# Editing a minibinder against a bacterial kinase

The target is a bacterial kinase, or possibly one domain of it: MEAILFIGLPASGKSSFYKERFFNTHLRISLDLLKTRNRERQILNACLATDQRVVIDNTSPTRQQRGTLIEAIRAARVRYQIVGYYFQSQVNDCLRRNLERAERVPDVAIYSAAKQLELPTWEEGFDQLFYVRMHEGKFVVEEWRDEI

The starting minibinder is: NPPKSLDDSKEEGEALLKELNREMVDMLRAAKADGDPAGYEELKQLHREILIDFQGMTEAQADAMVAEVEAEANQ

Folding the sequences together gives this model.
């Protein structure tokens, strides 16, 4: 089983990447659609109880917030591979994309997330970790590398 | 290691600053209408921090702009 955590600012390309790569294979758990963390947790638990492949598409910028989700996935009755995708989160690029989107978030939400955003680490418990960026309108995916 | 870069903010800064300030006017007006003085002051503090951290302003420049936007919000 596979559980994917998206990590990155609003308007960093997470939903588009889901549609391109996971739309037909993974259920999407979106805090924007569910509105509350309690509902997000209930839906996640139902997916885990039914051995579903999932993508968690939310704004969880901190390691503590991601740790809560990772703990829930690890408590599942079957072993899940926990895969992180970190989306290149250049604030000005996200602000520009947000202006062009039909469903905009406030710019303040992007700035607030940027202030809180912590890069993922292997110590969080990812089995795989990837870096995603956009280049000439396409997604480029690389394995995560620490500096130094 | 993938970086988080803000290098282009200075060249795009004028348009982004105008949009940020427009949003702040609207948000300050909404907080005042809702009777949320704590939220109102939190928005001013957040605005100040964004101006310094992402728009490259000095504290004096940020304080002046926060006051200007607040004055507009109260018109």
């Amino acid at each position: 089983m596979e559980a994917i955590l998206f990590i990155g600012l609003p308007a960093s390309g997470k939903s588009s990447f889901y549609k391109e790569r996971f739309f037909n294979t993974h259920l999407r758990i979106s805090l924007d659609l569910l509105k509350t963390r309690n509902r997000e947790r209930q839906i996640l638990n139902a997916c885990l109880a039914t051995d579903q492949r999932v993508v968690i598409d939310n704004t969880s910028p901190t390691r503590q917030q991601r740790g809560t989700l990772i703990e829930a996935i690890r408590a599942a009755r079957v072993r899940y591979q926990i895969v992180g995708y970190y989306f290149q989160s250049q604030v000005n690029d996200c602000l520009r994309r947000n202006l062009e989107r039909a469903e905009r978030v406030p710019d303040v939400a992007i700035y607030s997330a940027a202030k809180q955003l912590e890069l993922p680490t292997w110590e969080e418990g990812f089995d795989q970790l990837f870096y995603v960026r956009m280049h000439e309108g396409k997604f480029v995916v690389e394995e995560w590398r620490d500096e130094i | 290691n993938p970086p988080k870069s803000l290098d282009d903010s200075k060249e795009e800064g004028e348009a982004l600053l105008k949009e940020l300030n427009r949003e702040m006017v609207d948000m300050l007006r909404a907080a005042k209408a809702d009777g949320d003085p704590a939220g109102y002051e939190e928005l001013k503090q957040l605005h100040r921090e964004i101006l310094i951290d992402f728009q490259g302003m000095t504290e004096a420049q940020a304080d002046a702009m926060v006051a200007e936007v607040e004055a507009e919000a109260n018109q």

All structures and binding outcomes described here are computed predictions, and none has been measured.

## Step 1: Leu46Phe

The starting design is our first template, the best design so far against which an edit is judged. In its second helix, Leu46 rests against the target's Val108 and Lys115. Would Leu46Phe count as an affinity-maturing change?

No, predicted affinity stays about flat, and the template keeps leucine. Phenylalanine retains those neighbours and adds target Ser112, while binder Ile50 reaches Lys115. There seems to be room for a ring here, but little reward for it.

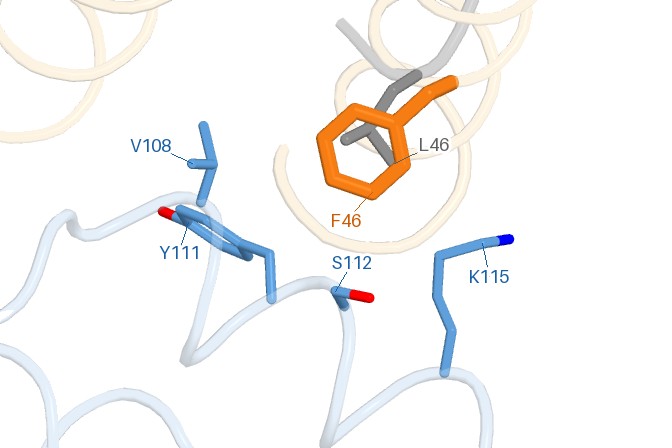
Leu46Phe beside target Val108, Ser112 and Lys115, with the old side chain gray, the new one orange and target residues blue. Dashes in these pictures mark polar contacts in a single prediction; a bond that most other predictions lack is treated as absent in the text.

## Step 2: Ile50Met

One turn along the same helix, binder Ile50 lies against target Tyr111. Does modelled binding get worse or better with Ile50Met?

Much worse, most likely, so isoleucine stays. The variant cannot be placed reliably on the target. Methionine is also hydrophobic, which suggests that isoleucine's compact, branched shape matters too.

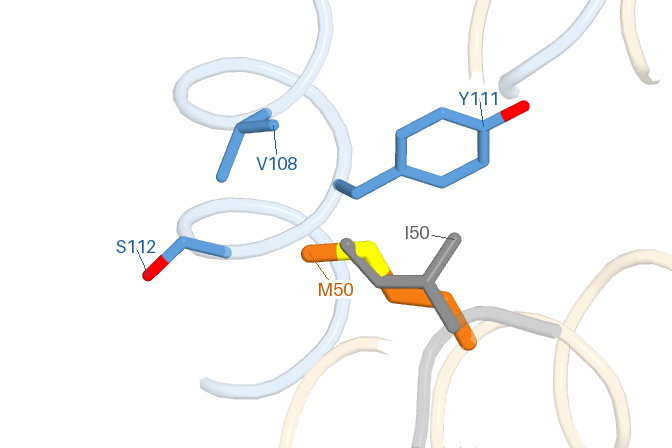
Ile50Met with target Val108, Tyr111 and Ser112.

## Step 3: Pro2Tyr

Pro2, in the binder's opening loop, has no consistent contact with the target. Is binding predicted to diminish in the Pro2Tyr variant?

No, it is expected to be about the same, and the template is unchanged. Tyrosine settles against target Tyr131 and Trp144, but contacts from a presumably mobile chain end may add little.

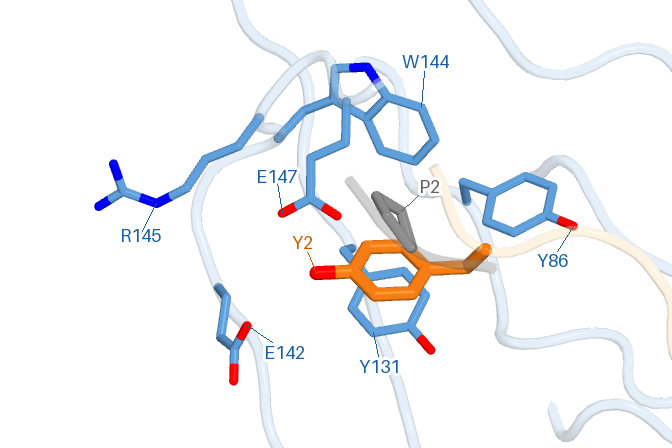
Pro2Tyr with target residues including Tyr86, Tyr131 and Trp144.

## Step 4: Asp7Pro

Binder Asp7, in the loop leading into the first helix, also lacks a regular partner on the target. Would Asp7Pro be expected to mature affinity?

Yes, predicted affinity rises greatly, and this variant becomes the template. Proline itself only grazes target Asn92. Elsewhere, binder Pro2 now meets target Leu117, and binder Glu23 packs against target Val108. Proline restricts the backbone, so it may hold the loop in a helpful shape, although removing a negative charge could also contribute.

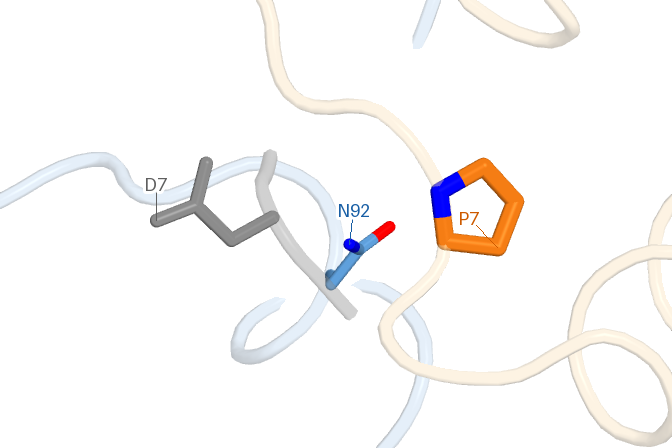
Asp7Pro near target Asn92, with the old binder laid onto the new pose.

## Step 5: Glu19Thr + Ala30Asp

In the binder's first helix, Glu19 sits near another negative charge, target Asp107, while Ala30 makes no lasting target contact. Can you tell whether modelled binding gets worse or better with Glu19Thr + Ala30Asp?

Better, most likely, and both edits enter the template. Thr19 just brushes Asp107, and Asp30 still has no steady partner. Relief of charge repulsion at position 19 is a plausible reason, but the edits are tested only together, so neither can take the credit.

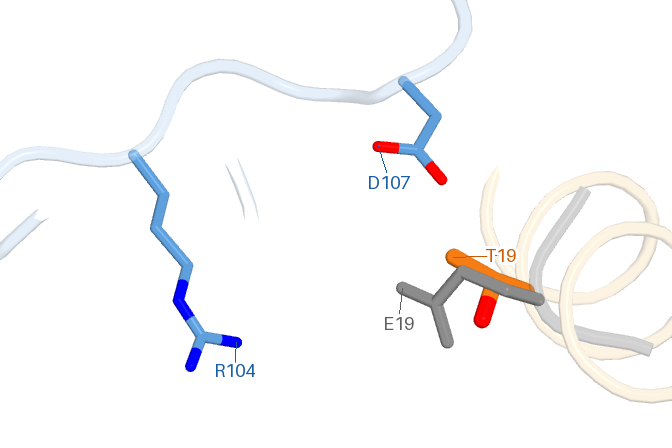
Glu19Thr with target Arg104 and Asp107.

## Step 6: Ile50Asp

Binder Ile50 still leans on the ring of target Tyr111. Is computed binding diminished in the Ile50Asp variant?

Yes, the prediction falls sharply, and the edit is dropped. No dependable arrangement of the complex emerges. Aspartate offers little nonpolar surface, and burying its charge against an aromatic ring would probably be costly.

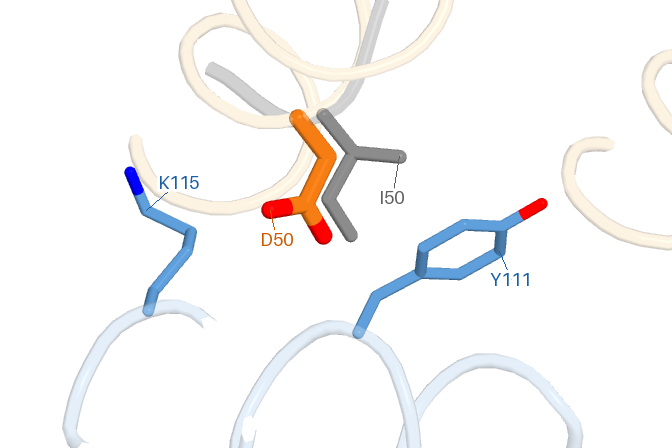
Ile50Asp laid onto the earlier design's pose, with target Tyr111 and Lys115.

## Step 7: Leu16Lys

Leu16, in the template's first helix, makes a hydrophobic contact with target Leu95. Would Leu16Lys be considered affinity-maturing?

No, modelled affinity is roughly level, so the template stands. Lysine keeps the Leu95 contact and hydrogen-bonds to target Asn92, but brings a positive charge near target Arg96. The binder also shifts: its Leu6 trades a backbone hydrogen bond with Asn92 for one with Arg96, its Pro7 forms a backbone bond with Arg96 too, and its Phe54 reaches target Ala114. These gains and costs may cancel.

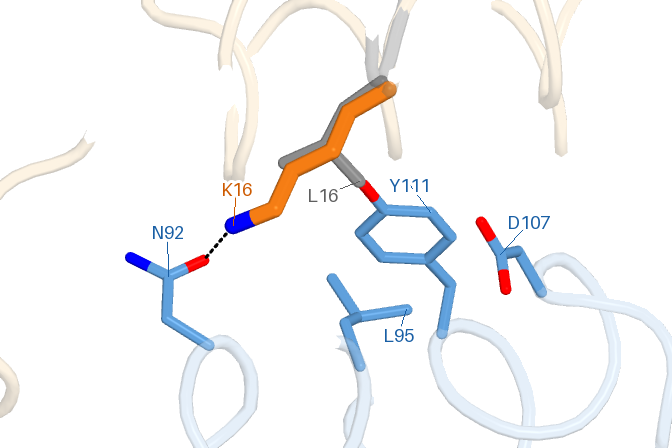
Leu16Lys with target Asn92, Leu95, Asp107 and Tyr111.

## Step 8: Phe54Val

Phe54, in the binder's second helix, nestles among target Val91, Tyr111 and Lys115. Does predicted binding get worse or better with Phe54Val?

Far worse, most likely, and phenylalanine is retained. The binder's position becomes too uncertain to read contacts from. Valine is probably too short to span the surface that the ring covers.

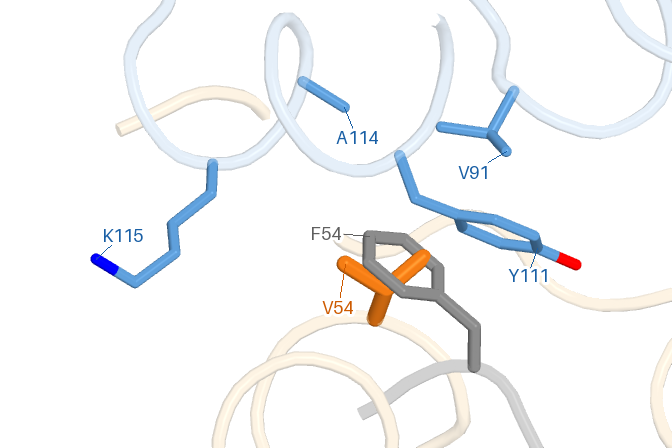
Phe54Val with target Val91, Tyr111, Ala114 and Lys115.

## Step 9: Glu49Ser

Binder Glu49, also in the second helix, lies along target Lys115 and forms a salt bridge with it. Does Glu49Ser diminish binding?

No, predicted binding is essentially undiminished, though without a gain the template keeps glutamate. Serine touches Lys115 but loses the salt bridge. Binder Leu46 loses its contact with that lysine, while binder Ser5 gains a hydrogen bond to target Asn92. The bridge appears dispensable, perhaps because binder Asp53 also pairs with Lys115.

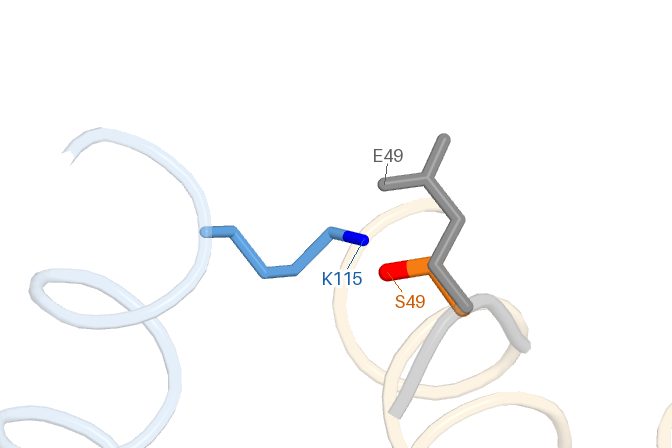
Glu49Ser beside target Lys115.

## Step 10: Phe54Trp

Binder Phe54 spans target Val91, Tyr111 and Lys115, and tryptophan offers a larger aromatic surface. Would Phe54Trp mature affinity?

No, it severely erodes predicted affinity and is set aside. The variant has no convincing placement on the target. With both smaller valine and larger tryptophan faring badly, this site seems to need a close match in size and shape.

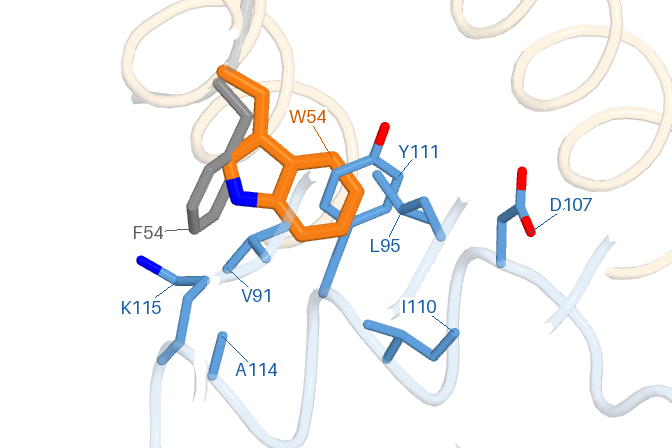
Phe54Trp laid onto the earlier design's pose, with target residues including Val91, Tyr111 and Lys115.

## Step 11: Ser5Lys

Ser5, in the binder's opening loop, only skims target Val91 and Asn92. Should we expect binding to get worse or better with Ser5Lys?

Most likely neither, according to the prediction, so serine remains. Lysine lies against target Gln90 and hydrogen-bonds to it. Such a bond may do little more than replace bonds to water.

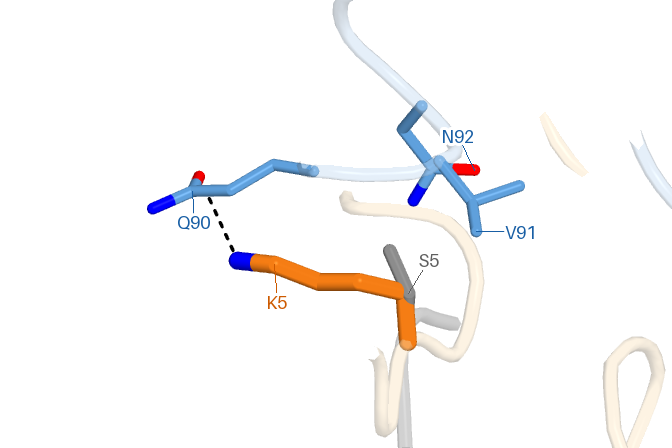
Ser5Lys with target Gln90, Val91 and Asn92.

## Step 12: Glu12Ala

Early in the first helix, binder Glu12 forms a salt bridge with target Arg96. Is binding diminished in the Glu12Ala variant?

Yes, modelled binding is greatly diminished, and Glu12 stays. The binder adopts a different pose, in which Ala12 makes a backbone hydrogen bond to target Gln52. This suggests that the salt bridge helps fix where the binder sits.

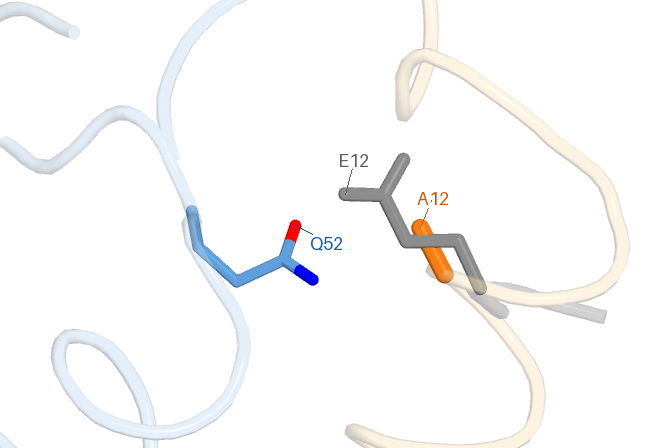
Glu12Ala near target Gln52, with the old binder laid onto the new pose.

## Step 13: Glu23Arg

Glu23, in the binder's first helix, fits against target Pro106, Asp107 and Val108. It hydrogen-bonds to the backbone of Asp107 and Val108, despite the nearby negative charge of Asp107. Would reversing its charge with Glu23Arg be an affinity-maturing change?

No, computed affinity drops steeply, and the template is unchanged. Arginine barely reaches those residues, and the hydrogen bonds disappear. Binder Leu46 loses target Ser112, while binder Phe54 gains target Ala114. A carboxylate can accept hydrogen bonds from backbone NH groups, whereas arginine's side chain cannot, and this probably outweighs any attraction to Asp107.

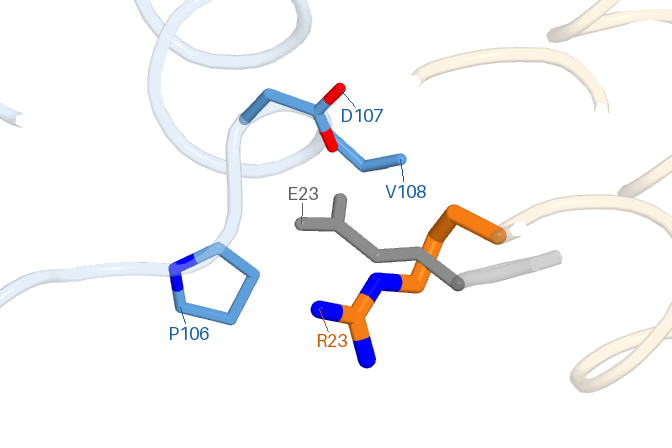
Glu23Arg with target Pro106, Asp107 and Val108.

## Step 14: Glu23Trp + Met27Ile

Binder Glu23 bonds to the target backbone at Asp107 and Val108, and one turn later binder Met27 presses on Val108. Does predicted binding get worse or better with Glu23Trp + Met27Ile?

Much worse, most likely, and neither edit is kept. No trustworthy bound pose is found. Losing the carboxylate would be consistent with step 13, but tryptophan's bulk or isoleucine's shorter reach could also be responsible.

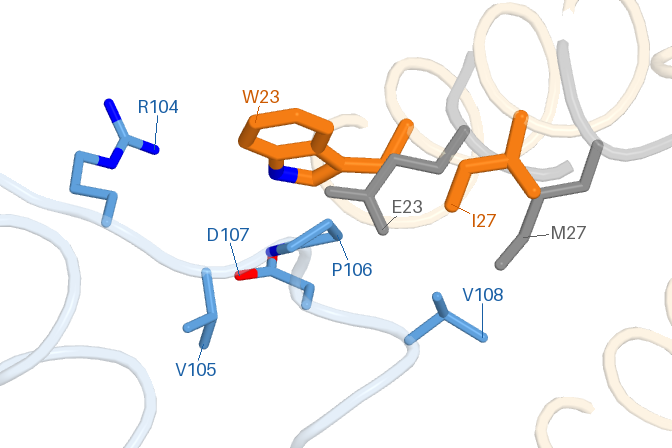
Glu23Trp + Met27Ile with the target stretch from Arg104 to Val108.

## Step 15: Asp53Asn

Asp53, in the binder's second helix, forms a salt bridge with target Lys115. Asparagine has a similar shape but no charge. Is binding diminished with Asp53Asn?

Yes, it is predicted to weaken, so aspartate stays. Asn53 holds no steady contact with the target, and binder Leu46 also loses touch with Lys115. The charge seems to matter more here than at binder position 49, even though both face the same lysine.

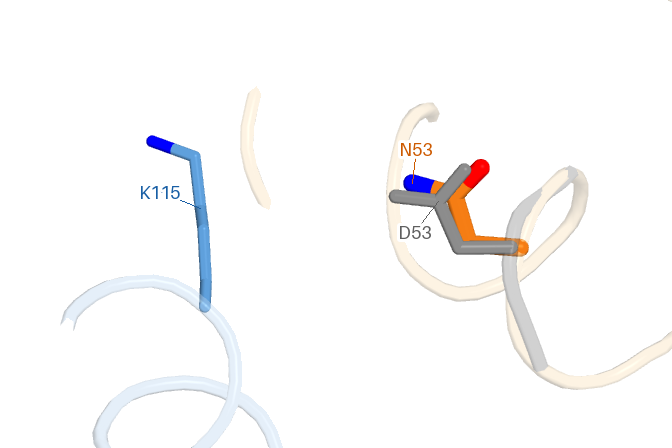
Asp53Asn beside target Lys115.

## Step 16: Leu16Arg

Back in the first helix, binder Leu16 still rests on target Leu95. Would Leu16Arg be considered an affinity-maturing change?

Yes, predicted affinity improves, and Arg16 joins the template. Arginine keeps the Leu95 contact and both packs against and hydrogen-bonds to target Asn92, despite sitting near the like-charged target Arg96. Lysine offers the same charge and a bond to Asn92 without a gain, so the difference may lie in arginine's broad, flat tip, which adds packing without the shift in pose seen in step 7.

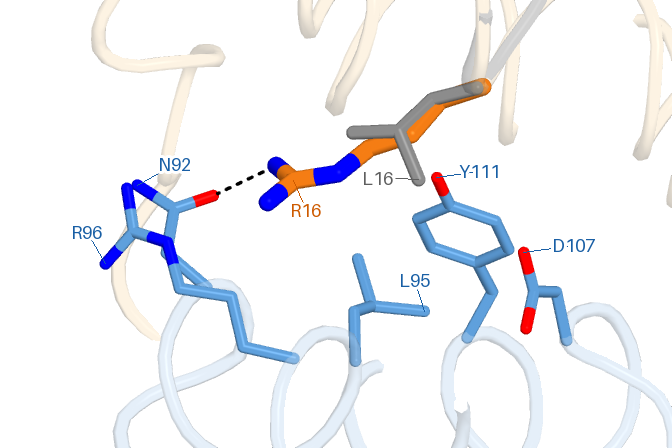
Leu16Arg with target residues including Asn92, Leu95 and Arg96.

## Step 17: Asp8Glu + Glu49Asp

Asp8, in the binder's opening loop, forms a salt bridge with target Arg96, while binder Glu49 packs and pairs with target Lys115. Can you tell whether computed binding gets worse or better with Asp8Glu + Glu49Asp?

Most likely neither, and the template stays as it is. The salt bridges and the packing survive, perhaps because the target's long, flexible side chains can adjust to acids of either length.

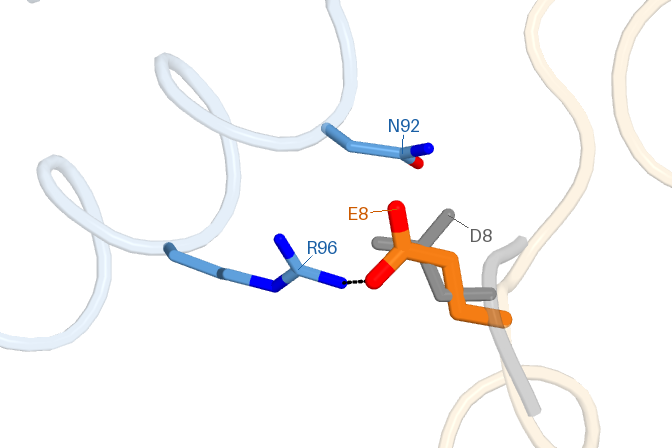
Asp8Glu with target Asn92 and Arg96.

## Step 18: Met27Gly + Phe54Val

Binder Met27 covers target Val108, and binder Phe54 meets target Val91, Tyr111 and Lys115. Is binding diminished in the Met27Gly + Phe54Val variant?

Yes, predicted binding is heavily diminished, and both edits are discarded. Gly27 has no regular target contact, and Val54 retains only Tyr111. The pose shifts, bringing binder Met24 onto Val108, while binder Arg16 loses target Asn92 and binder Leu46 loses Lys115. Lost hydrophobic packing is the likely cause. Phe54Val alone is already very damaging in step 8, so the share due to Met27Gly is unknown.

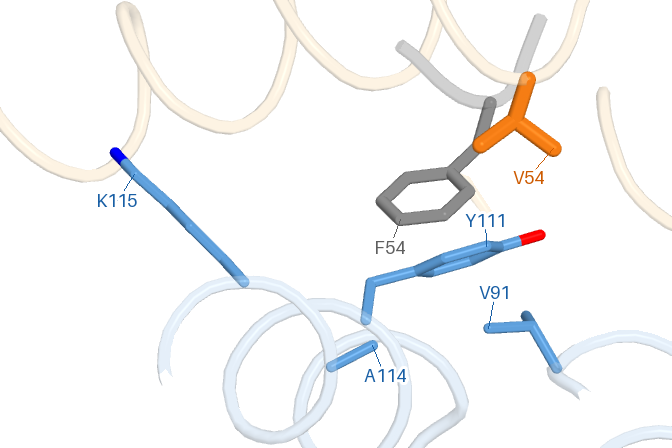
Phe54Val among target Val91, Tyr111, Ala114 and Lys115.

## What the predictions favor

The best design is the template from step 16. It carries Asp7Pro + Leu16Arg + Glu19Thr + Ala30Asp, has a confidently modelled interface, and is predicted to bind far better than the starting design.

Its sequence is: NPPKSLPDSKEEGEARLKTLNREMVDMLRDAKADGDPAGYEELKQLHREILIDFQGMTEAQADAMVAEVEAEANQ

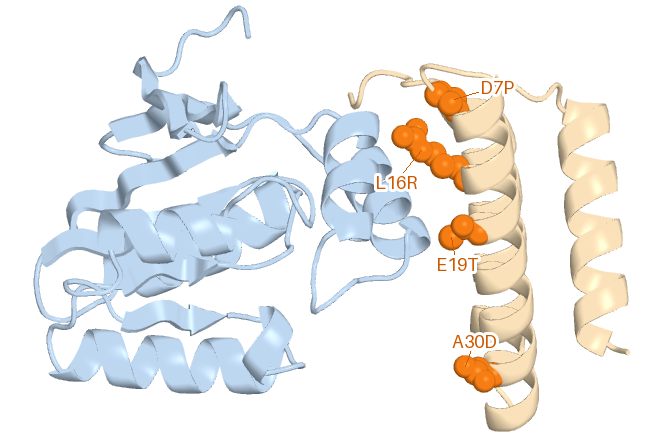
The whole final complex, with the target pale blue, the binder pale orange and side chains that differ from the start as orange spheres.

On the binder's second helix, the predictions favor closely fitted hydrophobic side chains around target Tyr111: isoleucine at position 50 and phenylalanine at 54. They also favor an acid at binder position 53 to pair with target Lys115, while binder positions 46 and 49 tolerate the substitutions tried.

On the first helix, they favor glutamate at 12 to pair with target Arg96, arginine at 16 against target Asn92 and Leu95, and glutamate at 23 to bond with the target backbone at Asp107 and Val108. Binder Met27 supplies hydrophobic contact with Val108, though it is never edited alone, and binder Thr19 and Asp30 are supported only as a pair. In the opening loop, proline is strongly favored at 7, whereas extra contacts from positions 2 and 5 bring no clear gain.

The changes to avoid, by these predictions, are removing the binder's acids at 12, 23 or 53, shrinking or enlarging Phe54, and replacing Ile50 with a more flexible or a charged side chain.